The target is a DUF3015 domain-containing protein from a Betaproteobacteria bacterium, possibly shown here as one domain of a longer sequence. The binder covers a surface built mostly from helices, with strand and loop residues along its edge.

Target sequence: MKTLSPTLAALAVAGALSAAGAAQAATVTECRAAVGFNAASGAWGAVAASTDYFLSRRTVGSCEVKVVGSSSKGKPTTSTLLLGGPMTQDECSLYNYLSSVDSKLNQAKVSDAYVMISGMVAKVGDLFATGKLGAAGYEKILPAAQAAQQCIYELMTTP

The binder is a minibinder of 69 residues, and its starting design was the first reference.

Starting design: EELEVKKDASEEEVKEVVREAFKDSEENVKKIEFEEIPGKFWAVTAYLSGDDTFNEDTATWYFLFIEKV

Co-folded model of the target and the binder:
């Protein structure tokens, strides 16, 4: 069983699943995959696939992405990852949102990760509303960012 | 290390944190834009230039987050 061939069973099972048990608990690993930092997948991959749909004139030759790690003393450390360009400032900002979300998940700061991914979702909406992100990019990025947001919400509410 | 401000920090206090973060830069901070991420963070764009005149299209810029603590 590897495909969507159980569509009718999934429909009937969907009704039974709502009655059958506990919601699936999200994991940090699953939510990090939805964010897609360094894997060119998930929300990160959606941003990368949308480079041509960022419409502002402000561009950079490379994008500096802040990456938060941990020192041997347990304190967060900050470093810079250089992504190739050219790209717009707005695209680069979205990579920084996603790097920050991933860092918070990696530190088990799930509530902070939720606040940050929610900020990214709002930013994507604002970029579309102000003409800085075209409809094709918006249609790719928003659902992926919302999927990461939903995963993190479920993780945050898991006992 | 993430930058931090008090939960009740004024806009001017946030700006000073940003200026201090760039005090050793060869360029000067010319403009700071804030977006609040509700509850916990400021999303900040800092624009730097070495010129006396400021042009957003040619300025060096940095995007950073400041945690409200």
């Amino acid at each position: 069983m590897k495909t969507l061939s159980p569509t009718l069973a999934a429909l009937a099972v969907a009704g039974a699943l709502s009655a059958a048990g506990a919601a699936q608990a999200a994991t940090v690993t699953e939510c990090r995959a939805a964010v897609g930092f360094n894997a060119a997948s998930g929300a990160w991959g959606a941003v990368a696939a949308s480079t041509d749909y960022f419409l502002s004139r402000r561009t950079v030759g490379s994008c500096e992405v802040k990456v938060v790690g941990s020192s041997s003393k347990g304190k967060p450390t900050t470093s810079t990852l250089l992504l190739g360009g050219p790209m717009t400032q707005d695209e680069c900002s979205l990579y920084n949102y996603l790097s920050s979300v991933d860092s918070k998940l990696n530190q088990a700061k799930v509530s902070d990760a939720y606040v940050m991914i929610s900020g990214m979702v709002a930013k994507v909406g604002d970029l579309f509303a102000t003409g800085k992100l075209g409809a094709a990019g918006y249609e790719k990025i928003l659902p992926a960012a919302q999927a990461a947001q939903q995963c993190i919400y479920e993780l945050m509410t898991t006992p | 290390e993430e930058l931090e401000v008090k939960k009740d920090a004024s806009e001017e206090e946030v700006k000073e944190v940003v200026r201090e973060a760039f005090k050793d830069s060869e360029e000067n901070v010319k403009k700071i834009e804030f977006e609040e991420i509700p509850g916990k963070f400021w999303a900040v764009t800092a624009y730097l230039s070495g010129d006396d005149t400021f042009n957003e299209d040619t300025a060096t810029w940095y995007f950073l987050f400041i945690e409200k603590v």

The target's helices supply Gln89, Asp90, Cys92, Ser93, Asn96, Tyr97, Ser100, Lys104, Gln107, Asp112, Val115, Met116, Ser118, Gly119 and Lys123. Its strands add Glu64, Val68 and Thr78, and its loops add Arg58, Val60 and Lys109. The surface is therefore mixed: greasy side chains such as Val115 and Met116 lie among polar groups and charges of both signs.

Structures and outcomes alike were computed, not measured, and any of them may be mistaken. For the starting design, the model gave no placement on the target that could be trusted.

## Mutant 1: Ile37→Gln

This mutant carried one substitution, Ile37→Gln, in the binder's second strand, and its predicted binding was reduced relative to the starting design. Isoleucine is hydrophobic, whereas glutamine is similar in length but polar. That added polarity may have been unwelcome. The contacts cannot confirm it, because neither the reference nor the mutant had a reliable modelled position. The reference kept Ile37.

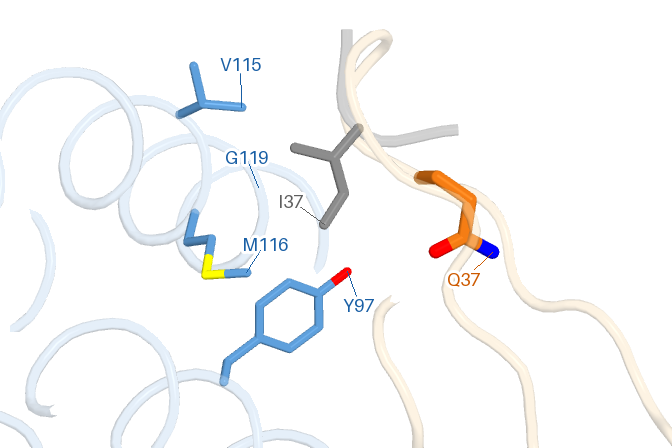
Ile37→Gln, with the old side chain in gray, the new one in orange, and target residues Tyr97, Val115, Met116 and Gly119 in blue. Only one of the repeated predictions is pictured each time, with dashes for its possible hydrogen bonds; the discussion ignores those that don't recur across predictions.

## Mutant 2: Lys40→Thr and Phe63→Ile

Two substitutions were made together: Lys40→Thr in strand 3 and Phe63→Ile in strand 4. The pair was disfavored by the calculation. The first removed a positive charge; the second exchanged an aromatic ring for a smaller, branched hydrophobic side chain. Either loss could have mattered, but with no dependable interface before or after, the contacts do not explain the result or divide the blame. Lys40 and Phe63 both stayed.

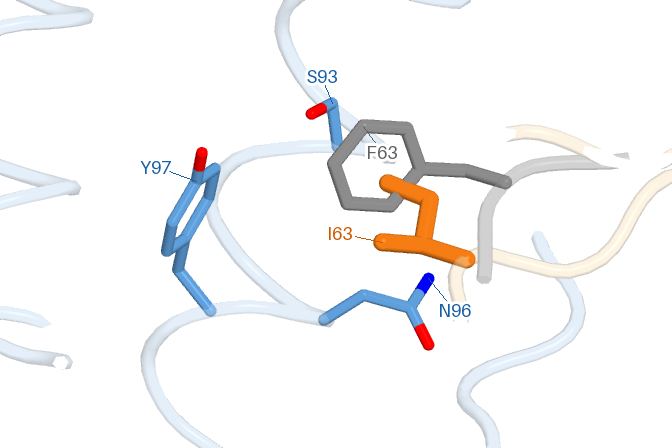
Phe63→Ile, drawn with target residues Ser93, Asn96 and Tyr97.

## Mutant 3: Glu2→Gln and Phe65→Ile

Here Glu2→Gln, in a loop near the start of the binder, was combined with Phe65→Ile in strand 4. The mutant was predicted to bind more weakly than the reference. Glutamine keeps much of glutamate's shape but loses its negative charge, while isoleucine stays hydrophobic but lacks phenylalanine's ring. One or both losses may lie behind the drop. Again the modelled contacts were too uncertain to say which, and neither substitution was kept.

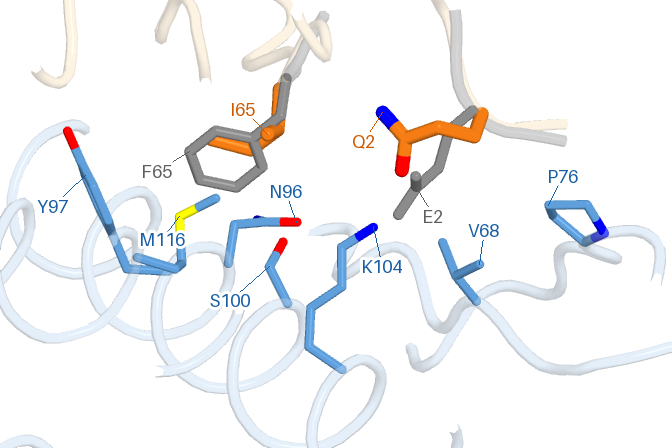
Phe65→Ile and Glu2→Gln, drawn with target residues Val68, Pro76, Asn96, Tyr97, Ser100, Lys104 and Met116.

## Mutant 4: Phe65→Leu

Position 65 was changed again, this time alone, by Phe65→Leu. Predicted binding was reduced. Leucine is hydrophobic like phenylalanine, so greasiness by itself may not be enough at this place in strand 4; the flat aromatic ring may matter too. That is an inference from side-chain chemistry alone, as no trustworthy contacts were available for comparison. Phe65 remained in the reference.

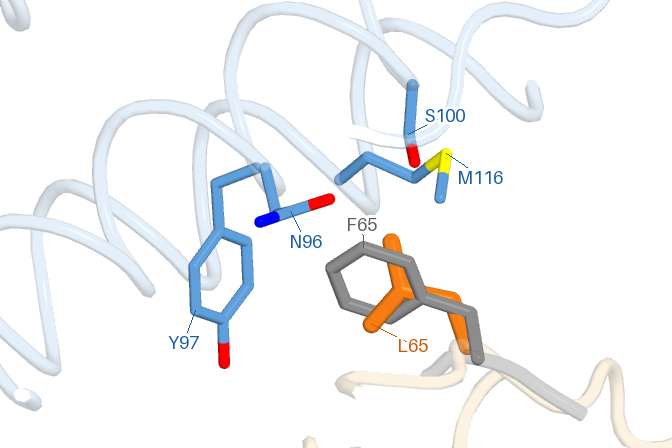
Phe65→Leu, drawn with target residues Asn96, Tyr97, Ser100 and Met116.

## Mutant 5: Ala43→His and Phe65→Asn

This mutant joined Ala43→His, in strand 3, to Phe65→Asn, in strand 4. The calculation disfavored it against the reference. Histidine is much bulkier and more polar than alanine, and asparagine replaces a large hydrophobic ring with a small polar group. The second change would fit a need for an aromatic side chain at position 65, but the two effects were not separated, and the contacts were silent. The starting design was still the reference.

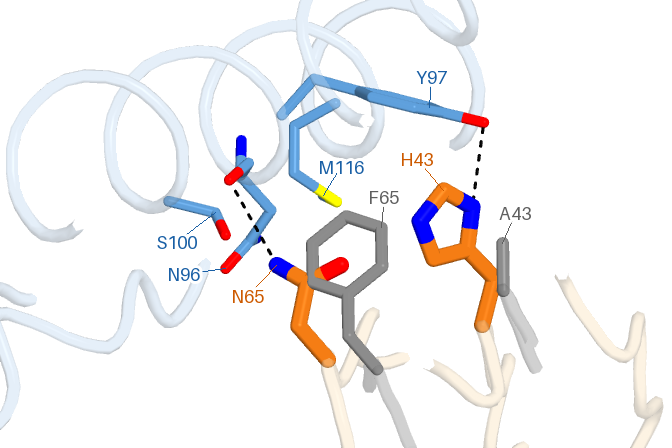
Phe65→Asn and Ala43→His, drawn with target residues Asn96, Tyr97, Ser100 and Met116.

## Mutant 6: Trp61→Phe and Tyr62→Glu

Two neighbors in strand 4 changed together, Trp61→Phe and Tyr62→Glu, and predicted binding was improved. The model now also placed the binder with confidence. In that pose, Phe61 lay against the target's Val60, Gln89 and Cys92. Glu62 formed a salt bridge with the target's Lys66, although it also sat near Glu64, which carries the same charge.

The smaller aromatic ring may suit the mixed patch around Val60 and Cys92. Without an earlier pose to compare, however, the gain belongs to the pair. Both substitutions were carried forward into a new reference.

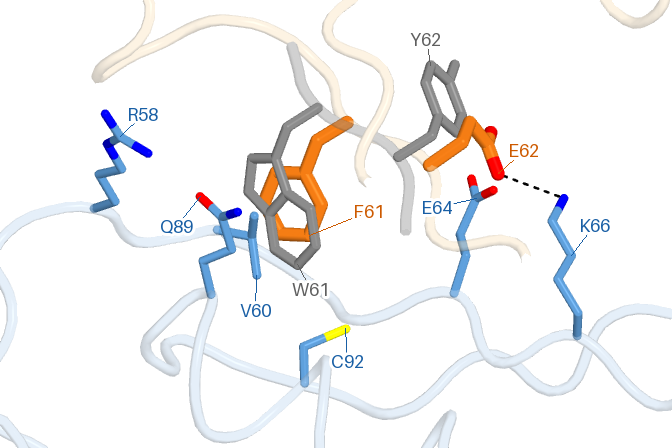
Trp61→Phe and Tyr62→Glu, drawn with target residues Arg58, Val60, Glu64, Lys66, Gln89 and Cys92.

## Mutant 7: Glu1→Lys and Phe41→Thr

Glu1→Lys in the first loop was paired with Phe41→Thr in strand 3, and the mutant was predicted to bind more weakly than the new reference. In the reference, Glu1 made only slight contact with the target's Ser71, Lys75 and Pro76. Phe41 was far more engaged, resting against Lys104, Asp112, Val115 and Met116.

The mutant lost its dependable pose. Threonine is small and partly polar, so it probably could not replace the ring's hydrophobic contact, though the charge reversal at position 1 may have contributed. Glu1 and Phe41 were retained.

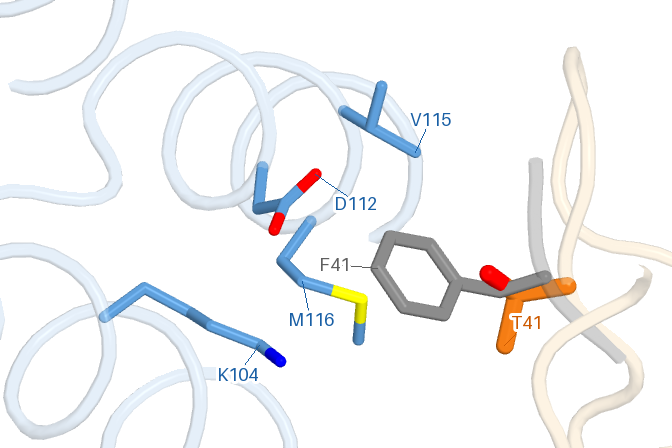
Phe41→Thr, drawn with target residues Lys104, Asp112, Val115 and Met116.

## Mutant 8: Tyr47→Met and Phe65→Tyr

With Tyr47→Met in strand 3 and Phe65→Tyr in strand 4, predicted binding was greatly reduced. Tyr47 had hydrogen-bonded to the target's Arg58 and Gln89 while also lying against Gln89. Phe65 had nestled among Asn96, Tyr97, Ser100 and Met116.

Methionine cannot supply the hydrogen bonds of tyrosine's hydroxyl, which may account for part of the fall. Tyrosine at 65 kept the ring but added a polar group, and its share is unknown. No reliable interface survived, and the reference was left as it was.

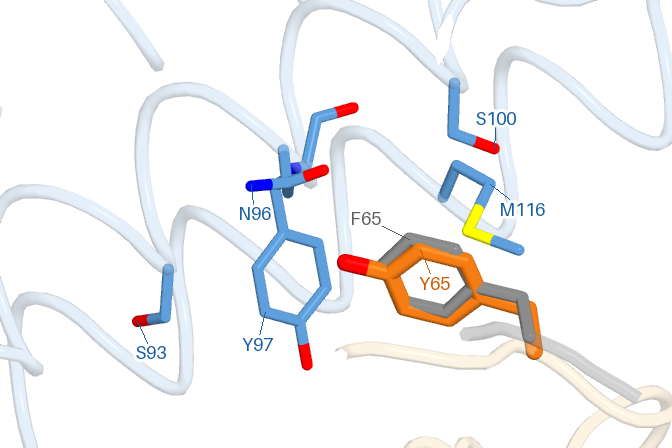
Phe65→Tyr, drawn with target residues Ser93, Asn96, Tyr97, Ser100 and Met116.

## Mutant 9: Glu62→Asp and Phe63→Ser

Adjacent substitutions in strand 4, Glu62→Asp and Phe63→Ser, made up this mutant, which the calculation strongly disfavored. In the reference, Glu62 paired with the target's Lys66 despite the nearby Glu64, and Phe63 covered Cys92, Ser93 and Asn96.

Aspartate keeps the negative charge on a shorter side chain. Serine gives up nearly all of phenylalanine's hydrophobic surface, which is the more drastic chemical change and perhaps the costlier one. The pair does not prove this, and the mutant had no trustworthy pose. Glu62 and Phe63 stayed.

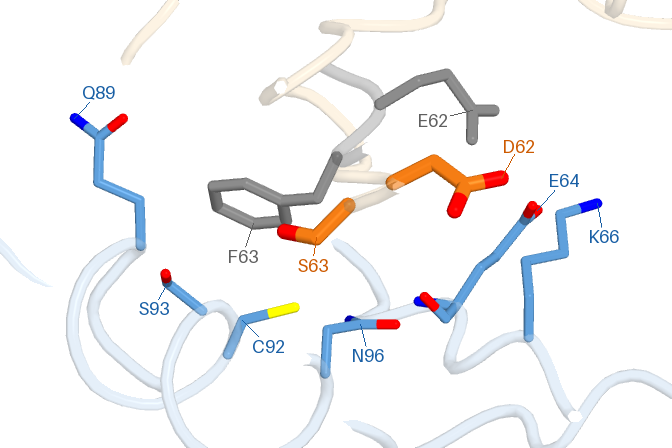
Phe63→Ser and Glu62→Asp, drawn with target residues Glu64, Lys66, Gln89, Cys92, Ser93 and Asn96.

## Mutant 10: Glu35→Tyr and Ile37→Leu

Both substitutions, Glu35→Tyr and Ile37→Leu, fell in strand 2, and together they reduced predicted binding. Glu35 had only grazed the target's Tyr97 and Lys123, while Ile37 had been in firm contact with Tyr97, Val115 and Met116.

Leucine is as hydrophobic a choice as isoleucine, but its branching differs. Tyrosine removes a negative charge close to Lys123, which may have hurt. The confident pose disappeared, so the pair alone could not show which change was responsible. The reference did not change.

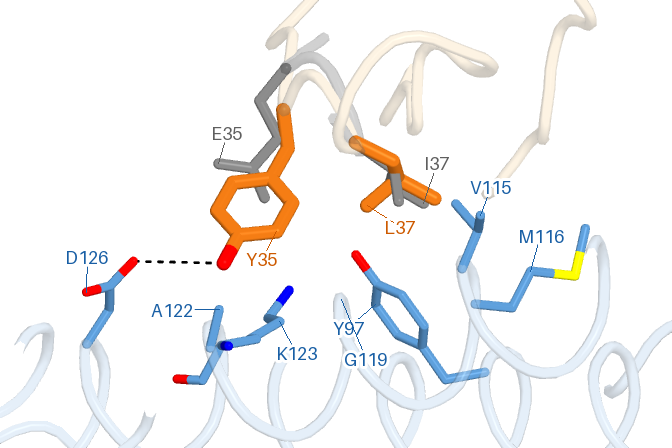
Ile37→Leu and Glu35→Tyr, drawn with target residues Tyr97, Val115, Met116, Gly119, Ala122, Lys123 and Asp126.

## Mutant 11: Glu35→Tyr

Now Glu35→Tyr stood alone, and the mutant was again predicted to bind more weakly than the reference. This substitution was therefore enough to lower the prediction without any change at Ile37, though the effect of Ile37→Leu remained unresolved.

Glu35's contact with the target's Tyr97 and Lys123 was slight, so lost contact is a thin explanation. Losing a negative charge near the positive Lys123 is a plausible one. Glu35 was kept.

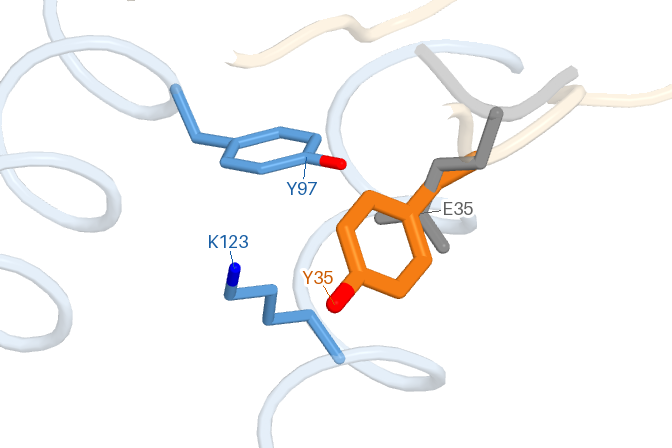
Glu35→Tyr, drawn with target residues Tyr97 and Lys123.

## Mutant 12: Phe41→Tyr and Phe61→Arg

This mutant combined Phe41→Tyr in strand 3 with Phe61→Arg in strand 4, and it was disfavored by the calculation. Phe41 had sat against the target's Lys104, Asp112, Val115 and Met116, and Phe61 against Val60, Gln89 and Cys92.

Both substitutions brought polarity to places where a hydrophobic ring had been in contact: a hydroxyl at 41, a full positive charge at 61. That shared feature may explain the loss of a reliable pose, but the two contributions cannot be told apart. Both phenylalanines remained.

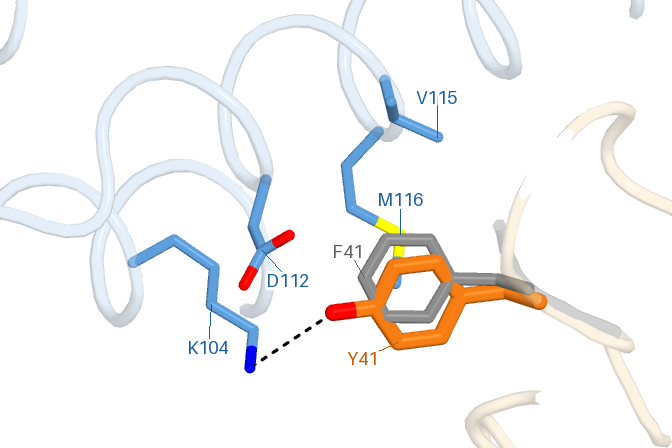
Phe41→Tyr, drawn with target residues Lys104, Asp112, Val115 and Met116.

## Mutant 13: Phe41→His

A single substitution, Phe41→His, reduced predicted binding. Histidine is aromatic too, but its ring is smaller and more polar than phenylalanine's. It was probably a poorer partner for Val115 and Met116, the hydrophobic part of the target patch that Phe41 touched alongside Lys104 and Asp112. Once more the model lost confidence in the pose, and the reference held on to Phe41.

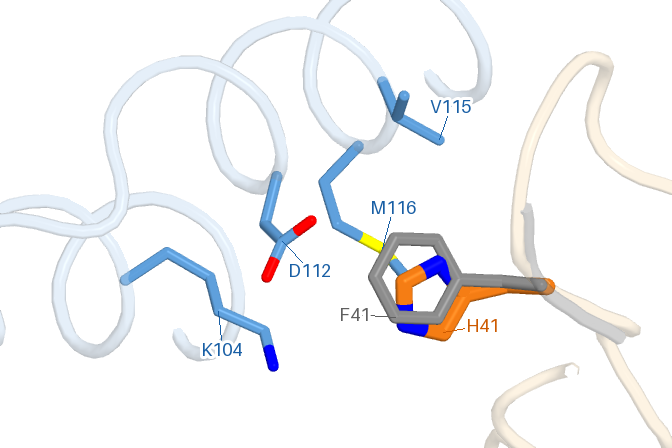
Phe41→His, drawn with target residues Lys104, Asp112, Val115 and Met116.

## Mutant 14: Pro38→Phe and Thr45→Lys

Pro38→Phe, in the loop after strand 2, was joined to Thr45→Lys in strand 3. Predicted binding was improved over the reference. Pro38 had made only marginal contact with the target's Val115; Phe38 settled against Val115, Ser118 and Gly119. Thr45 had merely brushed Gln89, whereas Lys45 hydrogen-bonded to it.

There were costs elsewhere. Ile37 lost its contact with Val115, Tyr47 its hydrogen bond to Gln89, and Glu62 its salt bridge with Lys66. The added hydrophobic contact from Phe38 may have outweighed them, but the gain belongs to the pair. Both substitutions entered the new reference.

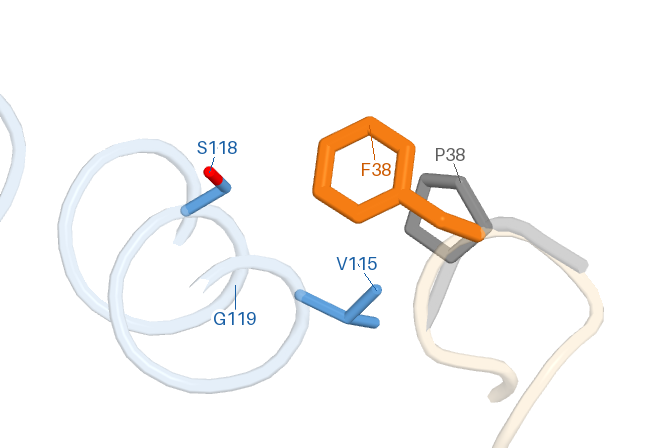
Pro38→Phe, drawn with target residues Val115, Ser118 and Gly119.

## Mutant 15: Glu62→Arg

One substitution, Glu62→Arg in strand 4, reversed a charge, and the mutant was predicted to bind much more tightly than the reference. Glu62 had been left close to the target's Glu64, negative beside negative. Arg62 lay against Glu64 and formed a salt bridge with it. Turning a likely repulsion into an attraction is the simplest explanation.

Other contacts moved as well. Glu2 now touched Val68, and Tyr47 regained its hydrogen bond to Gln89. Lys45 lost its own bond to Gln89 and came near Lys123, a pairing of like charges. Arg62 was carried forward.

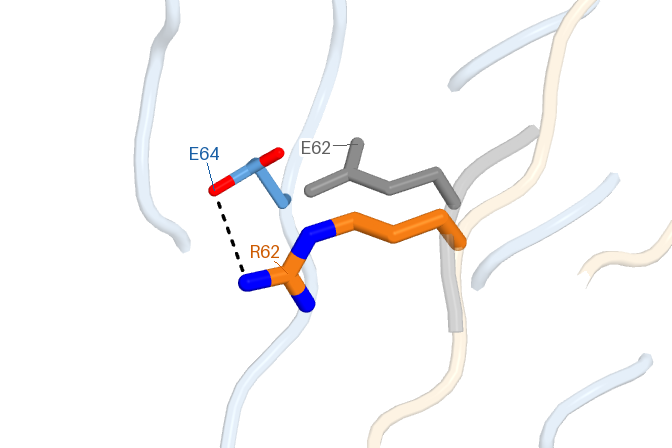
Glu62→Arg, drawn with target residue Glu64.

## Mutant 16: Phe61→Arg and Arg62→Tyr

In strand 4, Phe61→Arg and Arg62→Tyr were introduced together, and predicted binding was greatly reduced. Arg61 kept contact with the target's Gln89 but not with Val60 or Cys92. Tyr62 still touched Glu64, but the salt bridge was gone, as expected for an uncharged side chain.

The binder also shifted on the target, and Glu2 lost its contact with Val68. Losing both a hydrophobic contact and a charge pair probably hurt, in proportions the pair cannot reveal. The reference kept Phe61 and Arg62.

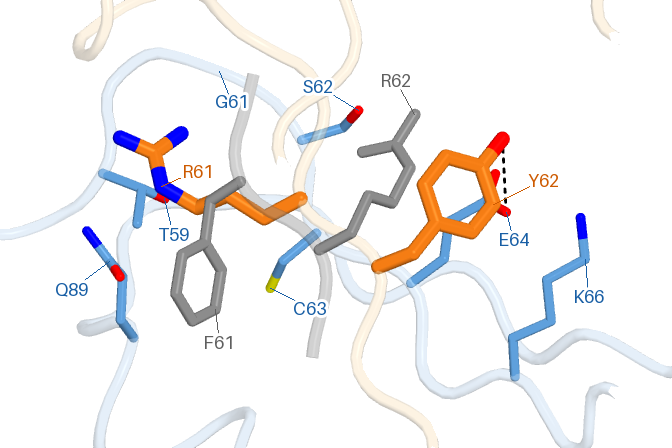
Phe61→Arg and Arg62→Tyr, drawn with target residues Thr59, Gly61, Ser62, Cys63, Glu64, Lys66 and Gln89.

## The final design

The best design overall was the mutant with Glu62→Arg. Relative to the start it carries Trp61→Phe, Tyr62→Arg, Pro38→Phe and Thr45→Lys. Its predicted binding is far better than the starting design's, and its modelled interface is confident.

Final design: EELEVKKDASEEEVKEVVREAFKDSEENVKKIEFEEIFGKFWAVKAYLSGDDTFNEDTATFRFLFIEKV

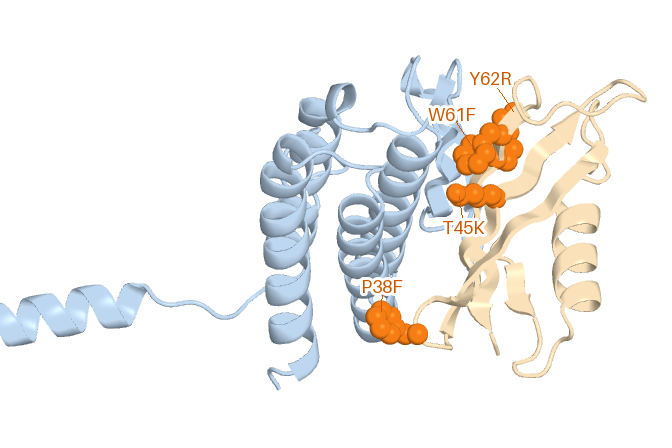
The whole final complex, with the target in pale blue, the binder in pale orange, and the side chains that differ from the start as orange spheres.

## What this target wants from a binder

The predictions favor a hydrophobic, largely aromatic center. Phe41 faces the target's Lys104, Asp112, Val115 and Met116; threonine, tyrosine and histidine all did worse there, histidine on its own. Phe65 meets Asn96, Tyr97, Ser100 and Met116. Leucine alone was worse, as were isoleucine, asparagine and tyrosine in pairs. Phe63 and Phe61 extend this surface, though their replacements were tested only in pairs. Ile37 also appears to belong here: glutamine alone was worse, while leucine was never isolated. Phe38 probably helps by covering Val115, Ser118 and Gly119, but it arrived with Lys45.

Around that center, charge should be matched to the target. Position 62 gives the clearest case: beside Glu64, arginine was strongly favored over glutamate. Glu35 pairs with Lys123 in the final model, and tyrosine there was worse on its own. Glu2 pairs with Lys104 and Lys109, Glu33 and Glu56 with Arg58, and Lys40 with Asp112, although these pairings were tested little or not at all. Tyr47 offers hydrogen bonds to Arg58 and Gln89, and its loss coincided with a large drop in a paired mutant.

The predictions advise against polar replacements in the phenylalanine cluster and against placing like charges together. Some such pairs remain in the final model: Lys45 near Lys123, Lys31 near Arg58, and Glu67 near Asp112. Whether relieving them would help was not tested.